Nanobody variants against a Flavobacteriaceae DUF1330 protein

Target, a DUF1330 domain-containing protein from Flavobacteriaceae: MGEQHYVNMNTEQVSDFANNQSKDSVVMLNMVKYKAVVPETGMTGKESYKEYMRQATPFFLKANAEIVFYGSPKHMLIGPEEDILWDDVLIVKYNSVTDFMSMIMDKGYPSNLRAQALLDSRLIHCTPNQKK

Starting nanobody, numbered sequentially along the chain: EVQLVESGGGLVQPGGSLRLSCAASRFTISGAFLYWVRQAPGKGLEWVSEISAKDGTKQYPDSVKGRFTISRDNAKNTLYLQMNSLRPEDTAVYYCAALDLDPDSESKTRLLYRGQGTLVTVSS

Structure prediction before any mutation:
Amino acid sequence: MGEQHYVNMNTEQVSDFANNQSKDSVVMLNMVKYKAVVPETGMTGKESYKEYMRQATPFFLKANAEIVFYGSPKHMLIGPEEDILWDDVLIVKYNSVTDFMSMIMDKGYPSNLRAQALLDSRLIHCTPNQKK
Amino acid sequence: EVQLVESGGGLVQPGGSLRLSCAASRFTISGAFLYWVRQAPGKGLEWVSEISAKDGTKQYPDSVKGRFTISRDNAKNTLYLQMNSLRPEDTAVYYCAALDLDPDSESKTRLLYRGQGTLVTVSS
């Protein structure tokens, strides 16, 4: 199959992000597409993603993560007709690059559980244009 | 606004017990995953307990298993942590937290809530 499914970090982009010396807060745009069924568990992708969220919560708390938006896309008002709508969008704010990197580098962080739940995803680092 | 307010912290000798409370307002705890976490002086935050929204299953790391008990009283909308056989290394600020994963909730724009913390000091 020639399709690419992005559920793991891009090594070059992670390196660039980790070396970012900005002191600004970090805003992460998450867009996810769930598997219908996760072969390893027989659960739906959405159920498995909720389990990921449950197990990740201690790490989110440690990183001072704030979920500032959670929603389900409904209409592609501008875009290609063939594109698949994402199932959910989450916007998460962290105080710093260091807080986010410390979270994902923690030995116990359940990144594999996140990847198992998803058919496809995007994780996009945004810097706020206006400091609050 | 949703608030989680911890209480019950204080100074206790090694081997003693304390019961922490977390009172929730404008938030119903019965459907949430509930957590206690702690932060020792100069250290990172450590998870110490979870009670599941789904089936009420309680979980603990080895460092506190057998000594700490999480519980909830849905009628009082309050989460508890019973801490027995306290040790100096249990000295920390304790926070309660709630994860609400109900996709149909009107309040789902903020899935994760955390309190302000209560200090527990275990010292002679």

All structures and binding effects here are computed, not measured, and may be mistaken.

Round 1. The mutation is L to F at position 112, in CDR3. The variant's predicted grip on the target is far looser than that of the starting design, which remains the parent. L112 rests against target L61, on a helix, whereas the F variant cannot be placed on the target with confidence. Both side chains are hydrophobic, so the ring's size or shape is the likely problem.

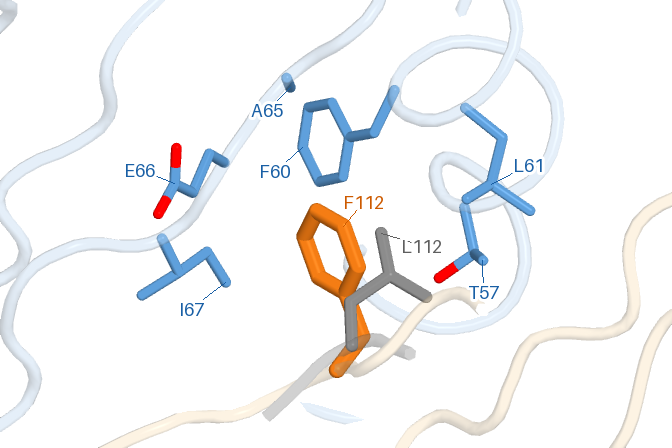
L to F at position 112, with the old side chain gray, the new one orange, and target residues including F60, L61 and I67 blue. Only one of the repeated predictions is pictured each time, with dashes for its possible hydrogen bonds; a bond that most other predictions lack is treated as absent in the text.

Round 2. The variant with L to Y at position 112 is predicted to be a far weaker binder than the parent. The leucine contact with target L61 again gives way to an unreliable pose. A similar result with or without the hydroxyl suggests that this spot has little room for an aromatic ring, and L112 stays.

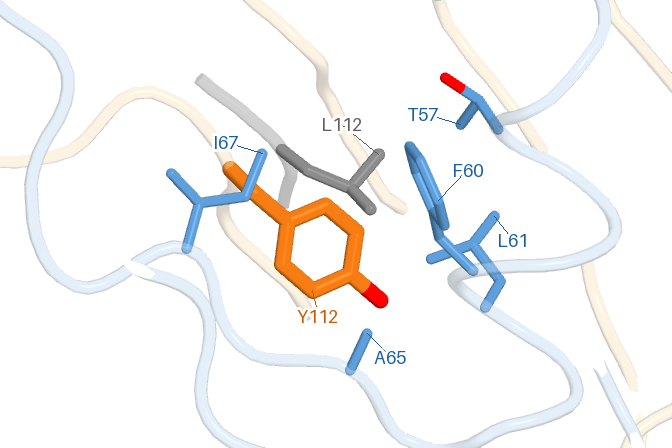
L to Y at position 112, beside target T57, F60, L61 and I67.

Round 3. Think of Q to K at position 59 in CDR2, with T to G at position 109 in CDR3, as a predicted upgrade to binding. T109 only grazes target I67, V68 and F69, while G109 forms a backbone-to-backbone hydrogen bond with target Y70. Glycine may let the loop settle against that strand. Q59 brushes target R54, and K59 puts a like charge near it, which is no obvious help, though the mutations are not tested apart. Binder L99 gains contact with target R54, and binder L101 loses target M53. Both mutations carry forward.

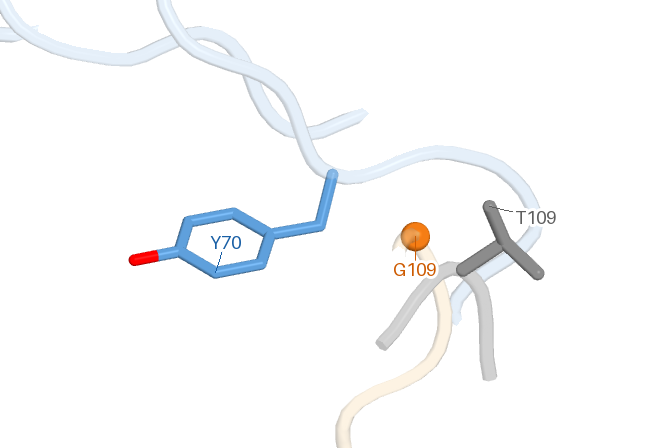
T to G at position 109, with target Y70.

Round 4. With E to Y at position 50 in CDR2 and G to V at position 109, the modelled grip is looser than before. Y50 lies against target R54 but cannot keep the salt bridge that E50 makes. V109 loses the backbone bond to target Y70, and binder L99 comes away from target R54. Either mutation could account for the decline, and neither is kept.

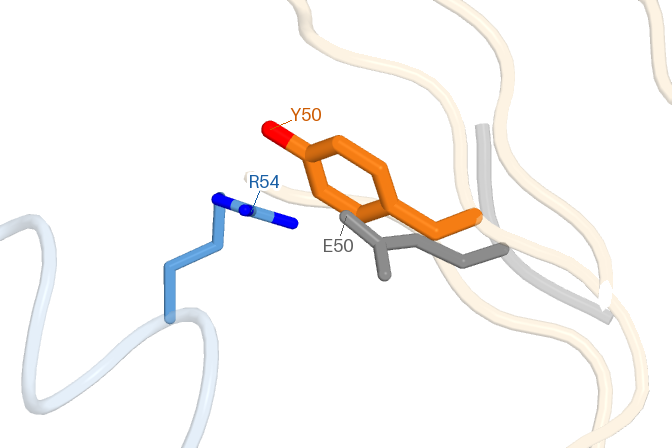
E to Y at position 50, with target R54.

Round 5. The variant with K to Y at position 54, in CDR2, is computed to be a weaker binder than the parent. Binder K54 has no lasting target contact, and the tyrosine only skims target K50, while binder V37 gains contact with target L61. These contacts do not explain the loss. The parent is unchanged.

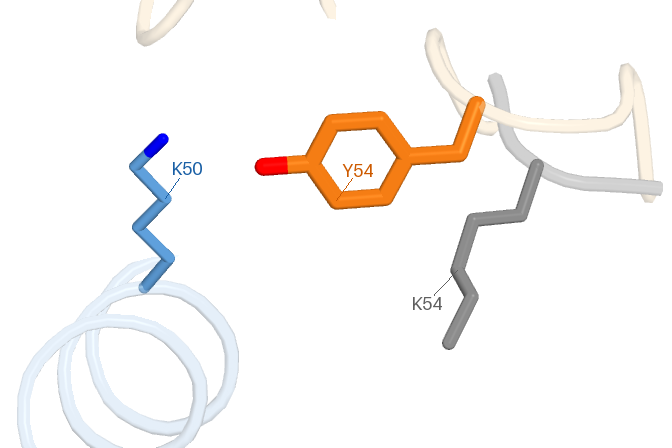
K to Y at binder position 54, near target K50.

Round 6. Think of L to A at position 111, in CDR3, as an upgrade to predicted binding. Alanine touches target I67 and Y70 just as leucine does. Binder L101 now reaches target M53 and Y70, although binder L99 loses target R54. The smaller side chain may relieve crowding and let the neighbouring part of the loop seat better. This variant becomes the parent.

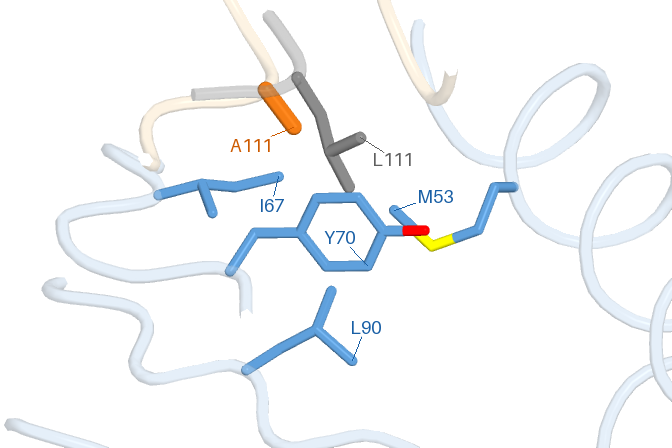
L to A at position 111, among target M53, I67, Y70 and L90.

Round 7. With L to F at position 101 and R to S at position 110, both in CDR3, the predicted grip is tighter than before. F101 keeps the leucine's contacts with target K50, M53 and Y70 and adds Y49, suggesting that a ring better fills the space between helix and strand. Position 110 trades a salt bridge with target E66 for a hydrogen bond to the backbone of target I67. Elsewhere, binder F33 meets target K50, binder P103 meets target Y34, and binder D102 gains a backbone hydrogen bond to target Y70. The credit cannot be divided, and both mutations join the parent.

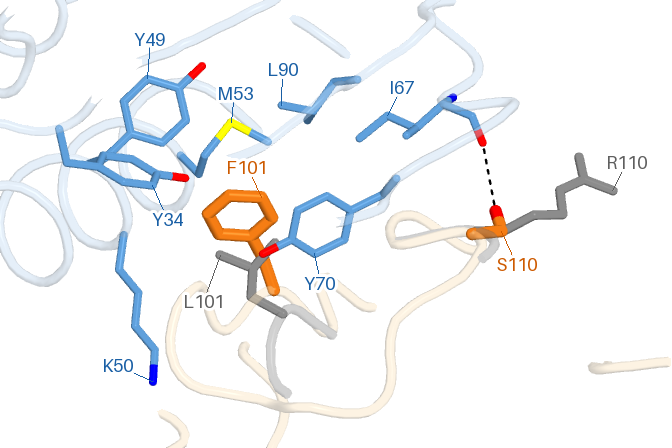
L to F at position 101 and R to S at position 110, with target Y49, K50, M53, I67 and Y70.

Round 8. The variant with F to L at position 101 and K to Y at position 108, in CDR3, is expected to be a weaker binder than the parent. L101 gives up target Y49. K108 lies along target Y70, G71 and S72, hydrogen bonds to S72 and forms a salt bridge with target D88, whereas Y108 holds no steady contact. Binder D102 loses its bond to target Y70, and binder P103 leaves target Y34 and K46. Both mutations plausibly unsettle the loop, and both are dropped.

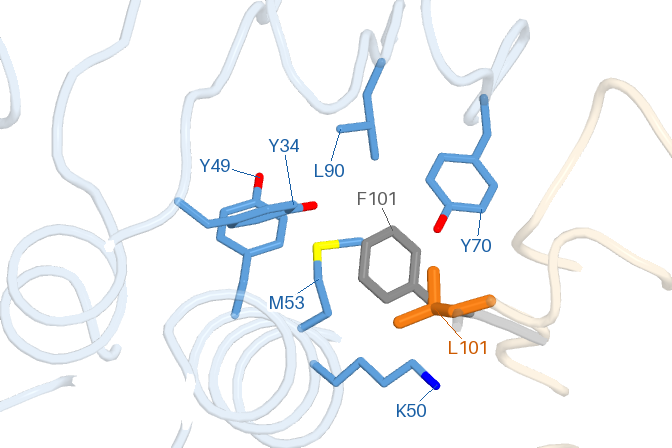
F to L at position 101, with target Y49, K50, M53 and Y70.

Round 9. Think of Y to Q at position 35, in CDR1, as a large predicted downgrade to binding. Y35 hydrogen bonds to the backbone of target R54 and leans on T57 and P58 of the same helix. The Q variant yields no dependable complex. Glutamine can also form hydrogen bonds, but probably lacks the ring's reach and packing surface. Y35 stays.

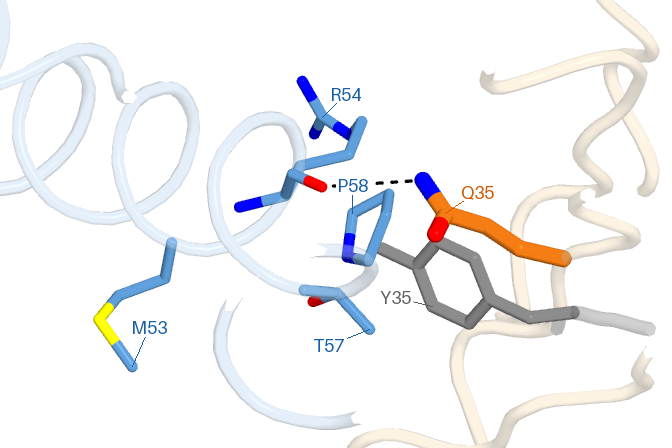
Y to Q at position 35, beside target R54, T57 and P58.

Round 10. With T to S at position 28 in CDR1 and D to G at position 104 in CDR3, the computed grip is looser than the parent's. Neither residue at 28 steadily engages the target. G104 replaces a salt bridge to target K46 with a backbone hydrogen bond to target D88. Binder K108 also loses its packing against target Y70 and G71 and its bond to S72. Position 104 is the likelier cause, though it is not isolated. Neither mutation is kept.

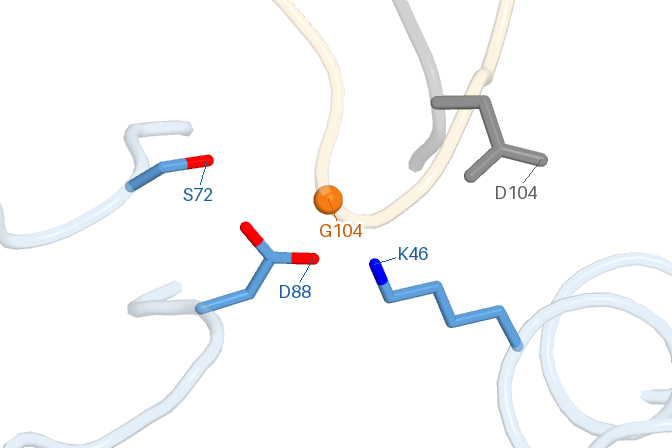
D to G at position 104, with the parent laid onto the new pose near target K46, S72 and D88.

Round 11. The variant with F to E at position 101 and G to I at position 109 is predicted to be a far weaker binder than the parent. In the parent, F101 sits among target Y49, K50, M53 and Y70, and G109 bonds to the Y70 backbone. The variant has no trustworthy pose to compare. A charge in a largely nonpolar site and a branched side chain against the strand could each be costly. The parent stands.

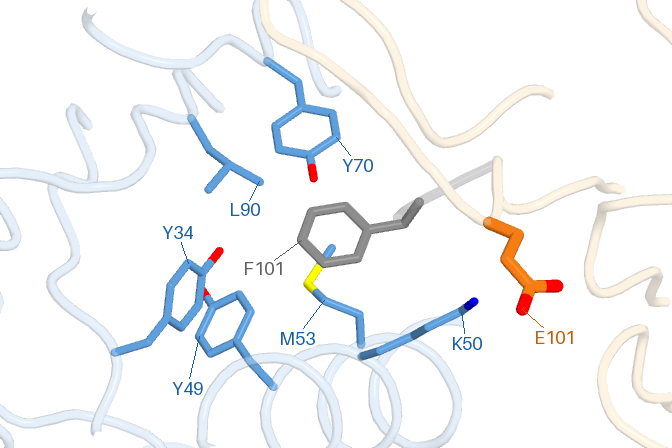
F to E at position 101, with the variant laid onto the parent's pose among target Y49, K50, M53 and Y70.

Round 12. Think of D to I at position 102, in CDR3, as a large downgrade to modelled binding. The backbone hydrogen bond to target Y70 disappears, and I102 finds no stable partner. Binder F33, F101 and P103 lose target K50, Y49 and Y34, respectively. Such spreading losses suggest that aspartate helps hold the loop's shape, and D102 stays.

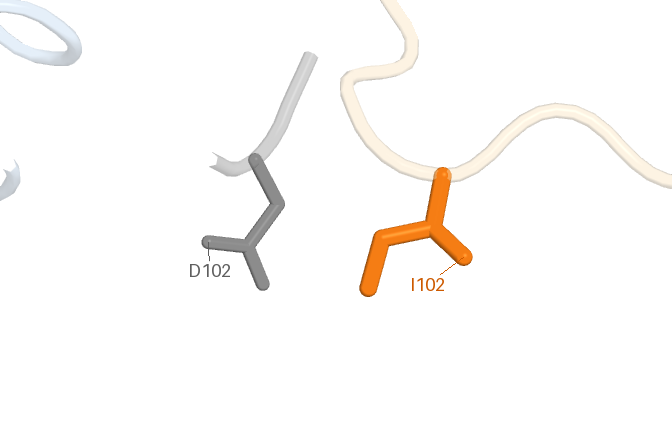
D to I at position 102, with the parent laid onto the new pose and no target residue near enough to draw.

Round 13. With D to S at position 104 and A to L at position 111, the expected grip is looser than before. S104 loses the salt bridge to target K46. L111 still touches target I67 and Y70, but binder F101 loses target Y49 and Y70, and binder F33 loses target K50. This fits the crowding proposed in round 6, although the missing charge may matter too. Both mutations are dropped.

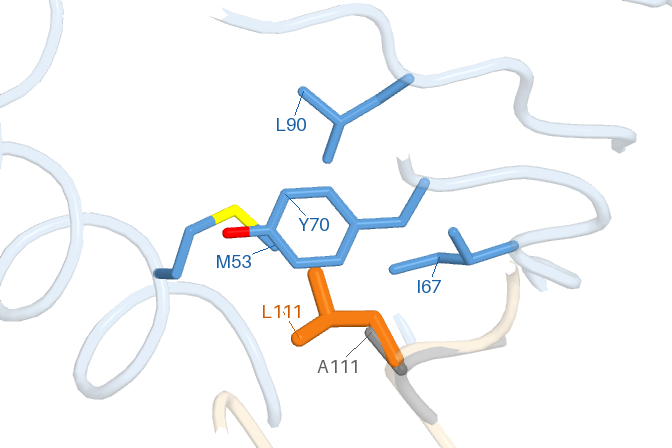
A to L at position 111, among target M53, I67, Y70 and L90.

Round 14. The variant with L to F at position 99 and K to R at position 108, both in CDR3, is computed to be a far weaker binder than the parent. L99 touches target M53, and K108 engages target Y70 to S72 and D88, but the variant's placement is too uncertain to assign contacts. Each mutation keeps the general chemistry while adding bulk, so fit may be tight at one or both sites. Neither carries forward.

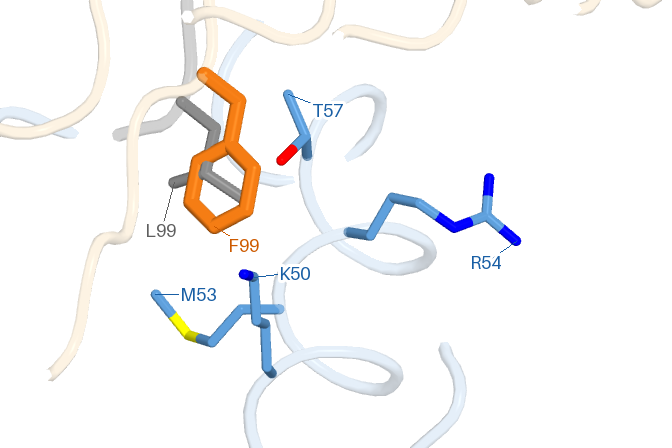
L to F at position 99, beside target K50, M53, R54 and T57.

Round 15. Think of E to W at position 50 as a large predicted downgrade to binding. W50 still lies against target R54, but the salt bridge is gone. Binder S110 also exchanges its bond to the target I67 backbone for contact with target Y70. Together with round 4, this suggests that aromatic packing cannot replace the charge pairing. E50 stays.

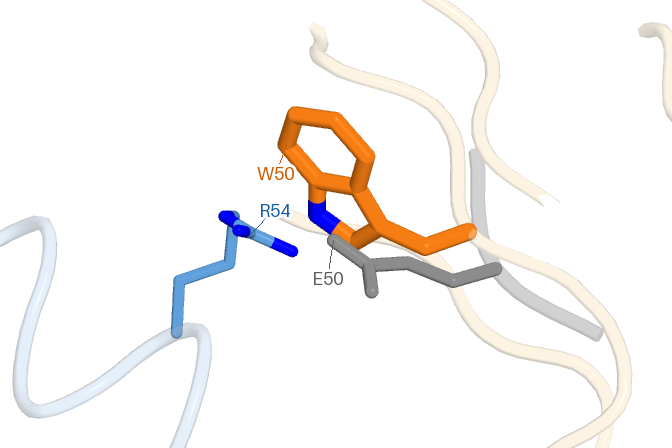
E to W at position 50, with target R54.

Round 16. With D to W at position 102 and L to W at position 112, the predicted grip is far looser than the parent's. In the parent, D102 bonds to target Y70 and L112 touches target L61 and I67. No credible pose emerges for the variant. Single mutations at each position are already costly, so either tryptophan could be responsible, and neither is kept.

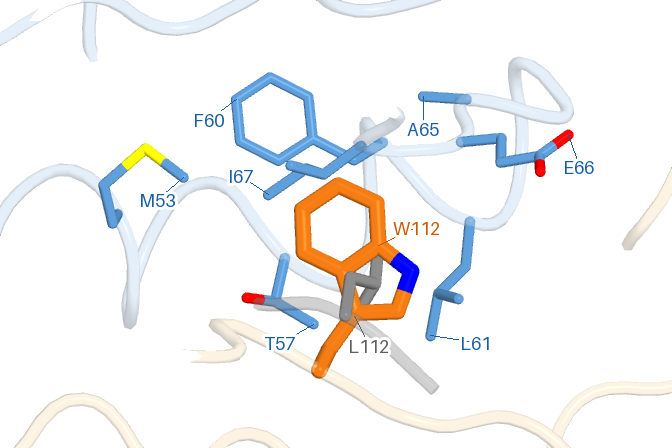
L to W at position 112, with target F60, L61 and I67.

Round 17. The variant with F to Y at position 101 and S to H at position 110 is modelled as a weaker binder than the parent. Y101 keeps the phenylalanine's contacts, adds target L90 and hydrogen bonds to target Y34. H110 retains the bond to the target I67 backbone and adds contact with target V68. The added contacts leave the decline unexplained, and the parent stands.

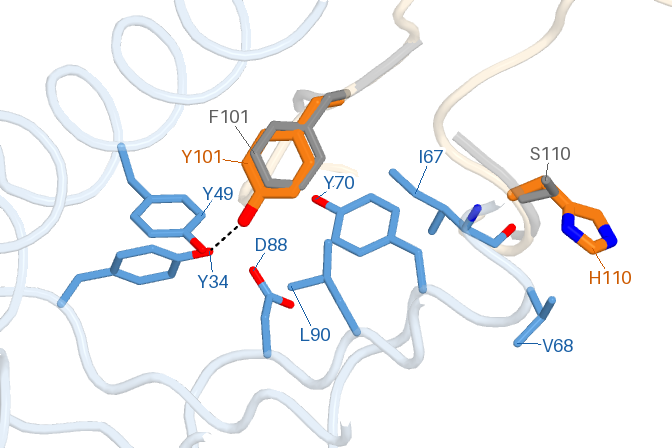
F to Y at position 101 and S to H at position 110, with target Y34, I67, V68, Y70 and L90.

The best-ranked design is the round 7 variant: EVQLVESGGGLVQPGGSLRLSCAASRFTISGAFLYWVRQAPGKGLEWVSEISAKDGTKKYPDSVKGRFTISRDNAKNTLYLQMNSLRPEDTAVYYCAALDFDPDSESKGSALYRGQGTLVTVSS

It differs from the start by K59, F101, G109, S110 and A111. Its predicted binding is far better than the start's, with moderate confidence in the modelled interface.

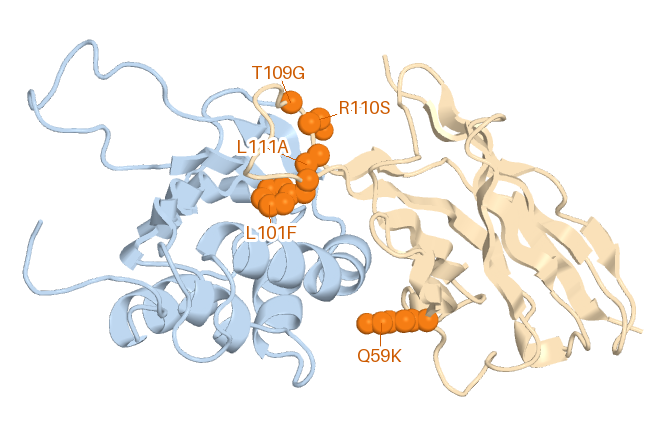
The whole final complex, with the target pale blue, the binder pale orange and side chains that differ from the start as orange spheres.

Along the target's helical face, the predictions favor an acidic residue at binder position 50 to pair with target R54, a tyrosine at 35 against target T57 and P58, and leucine at 112 against target L61. The best design also places L99 on target M53 and a nonpolar ring, F101, between helix and strand, although both positions are varied only in paired mutations.

Along the target strand around I67 and Y70, they favor small binder residues and backbone hydrogen bonds. A111 is supported on its own, and G109 and S110 as parts of pairs. Binder D102 appears to support this loop, while binder D104 and K108 supply charges complementary to target K46 and D88.

The predictions disfavor aromatic rings at binder positions 50 and 112, tyrosine at 54, glutamine at 35, bulky hydrophobic residues at 102 and leucine at 111. Branched residues at 109 and removal of the charges at 104 or 108 are also suspect. A close fit with matched charges appears to suit this target better than extra bulk, even where the bulk adds contacts.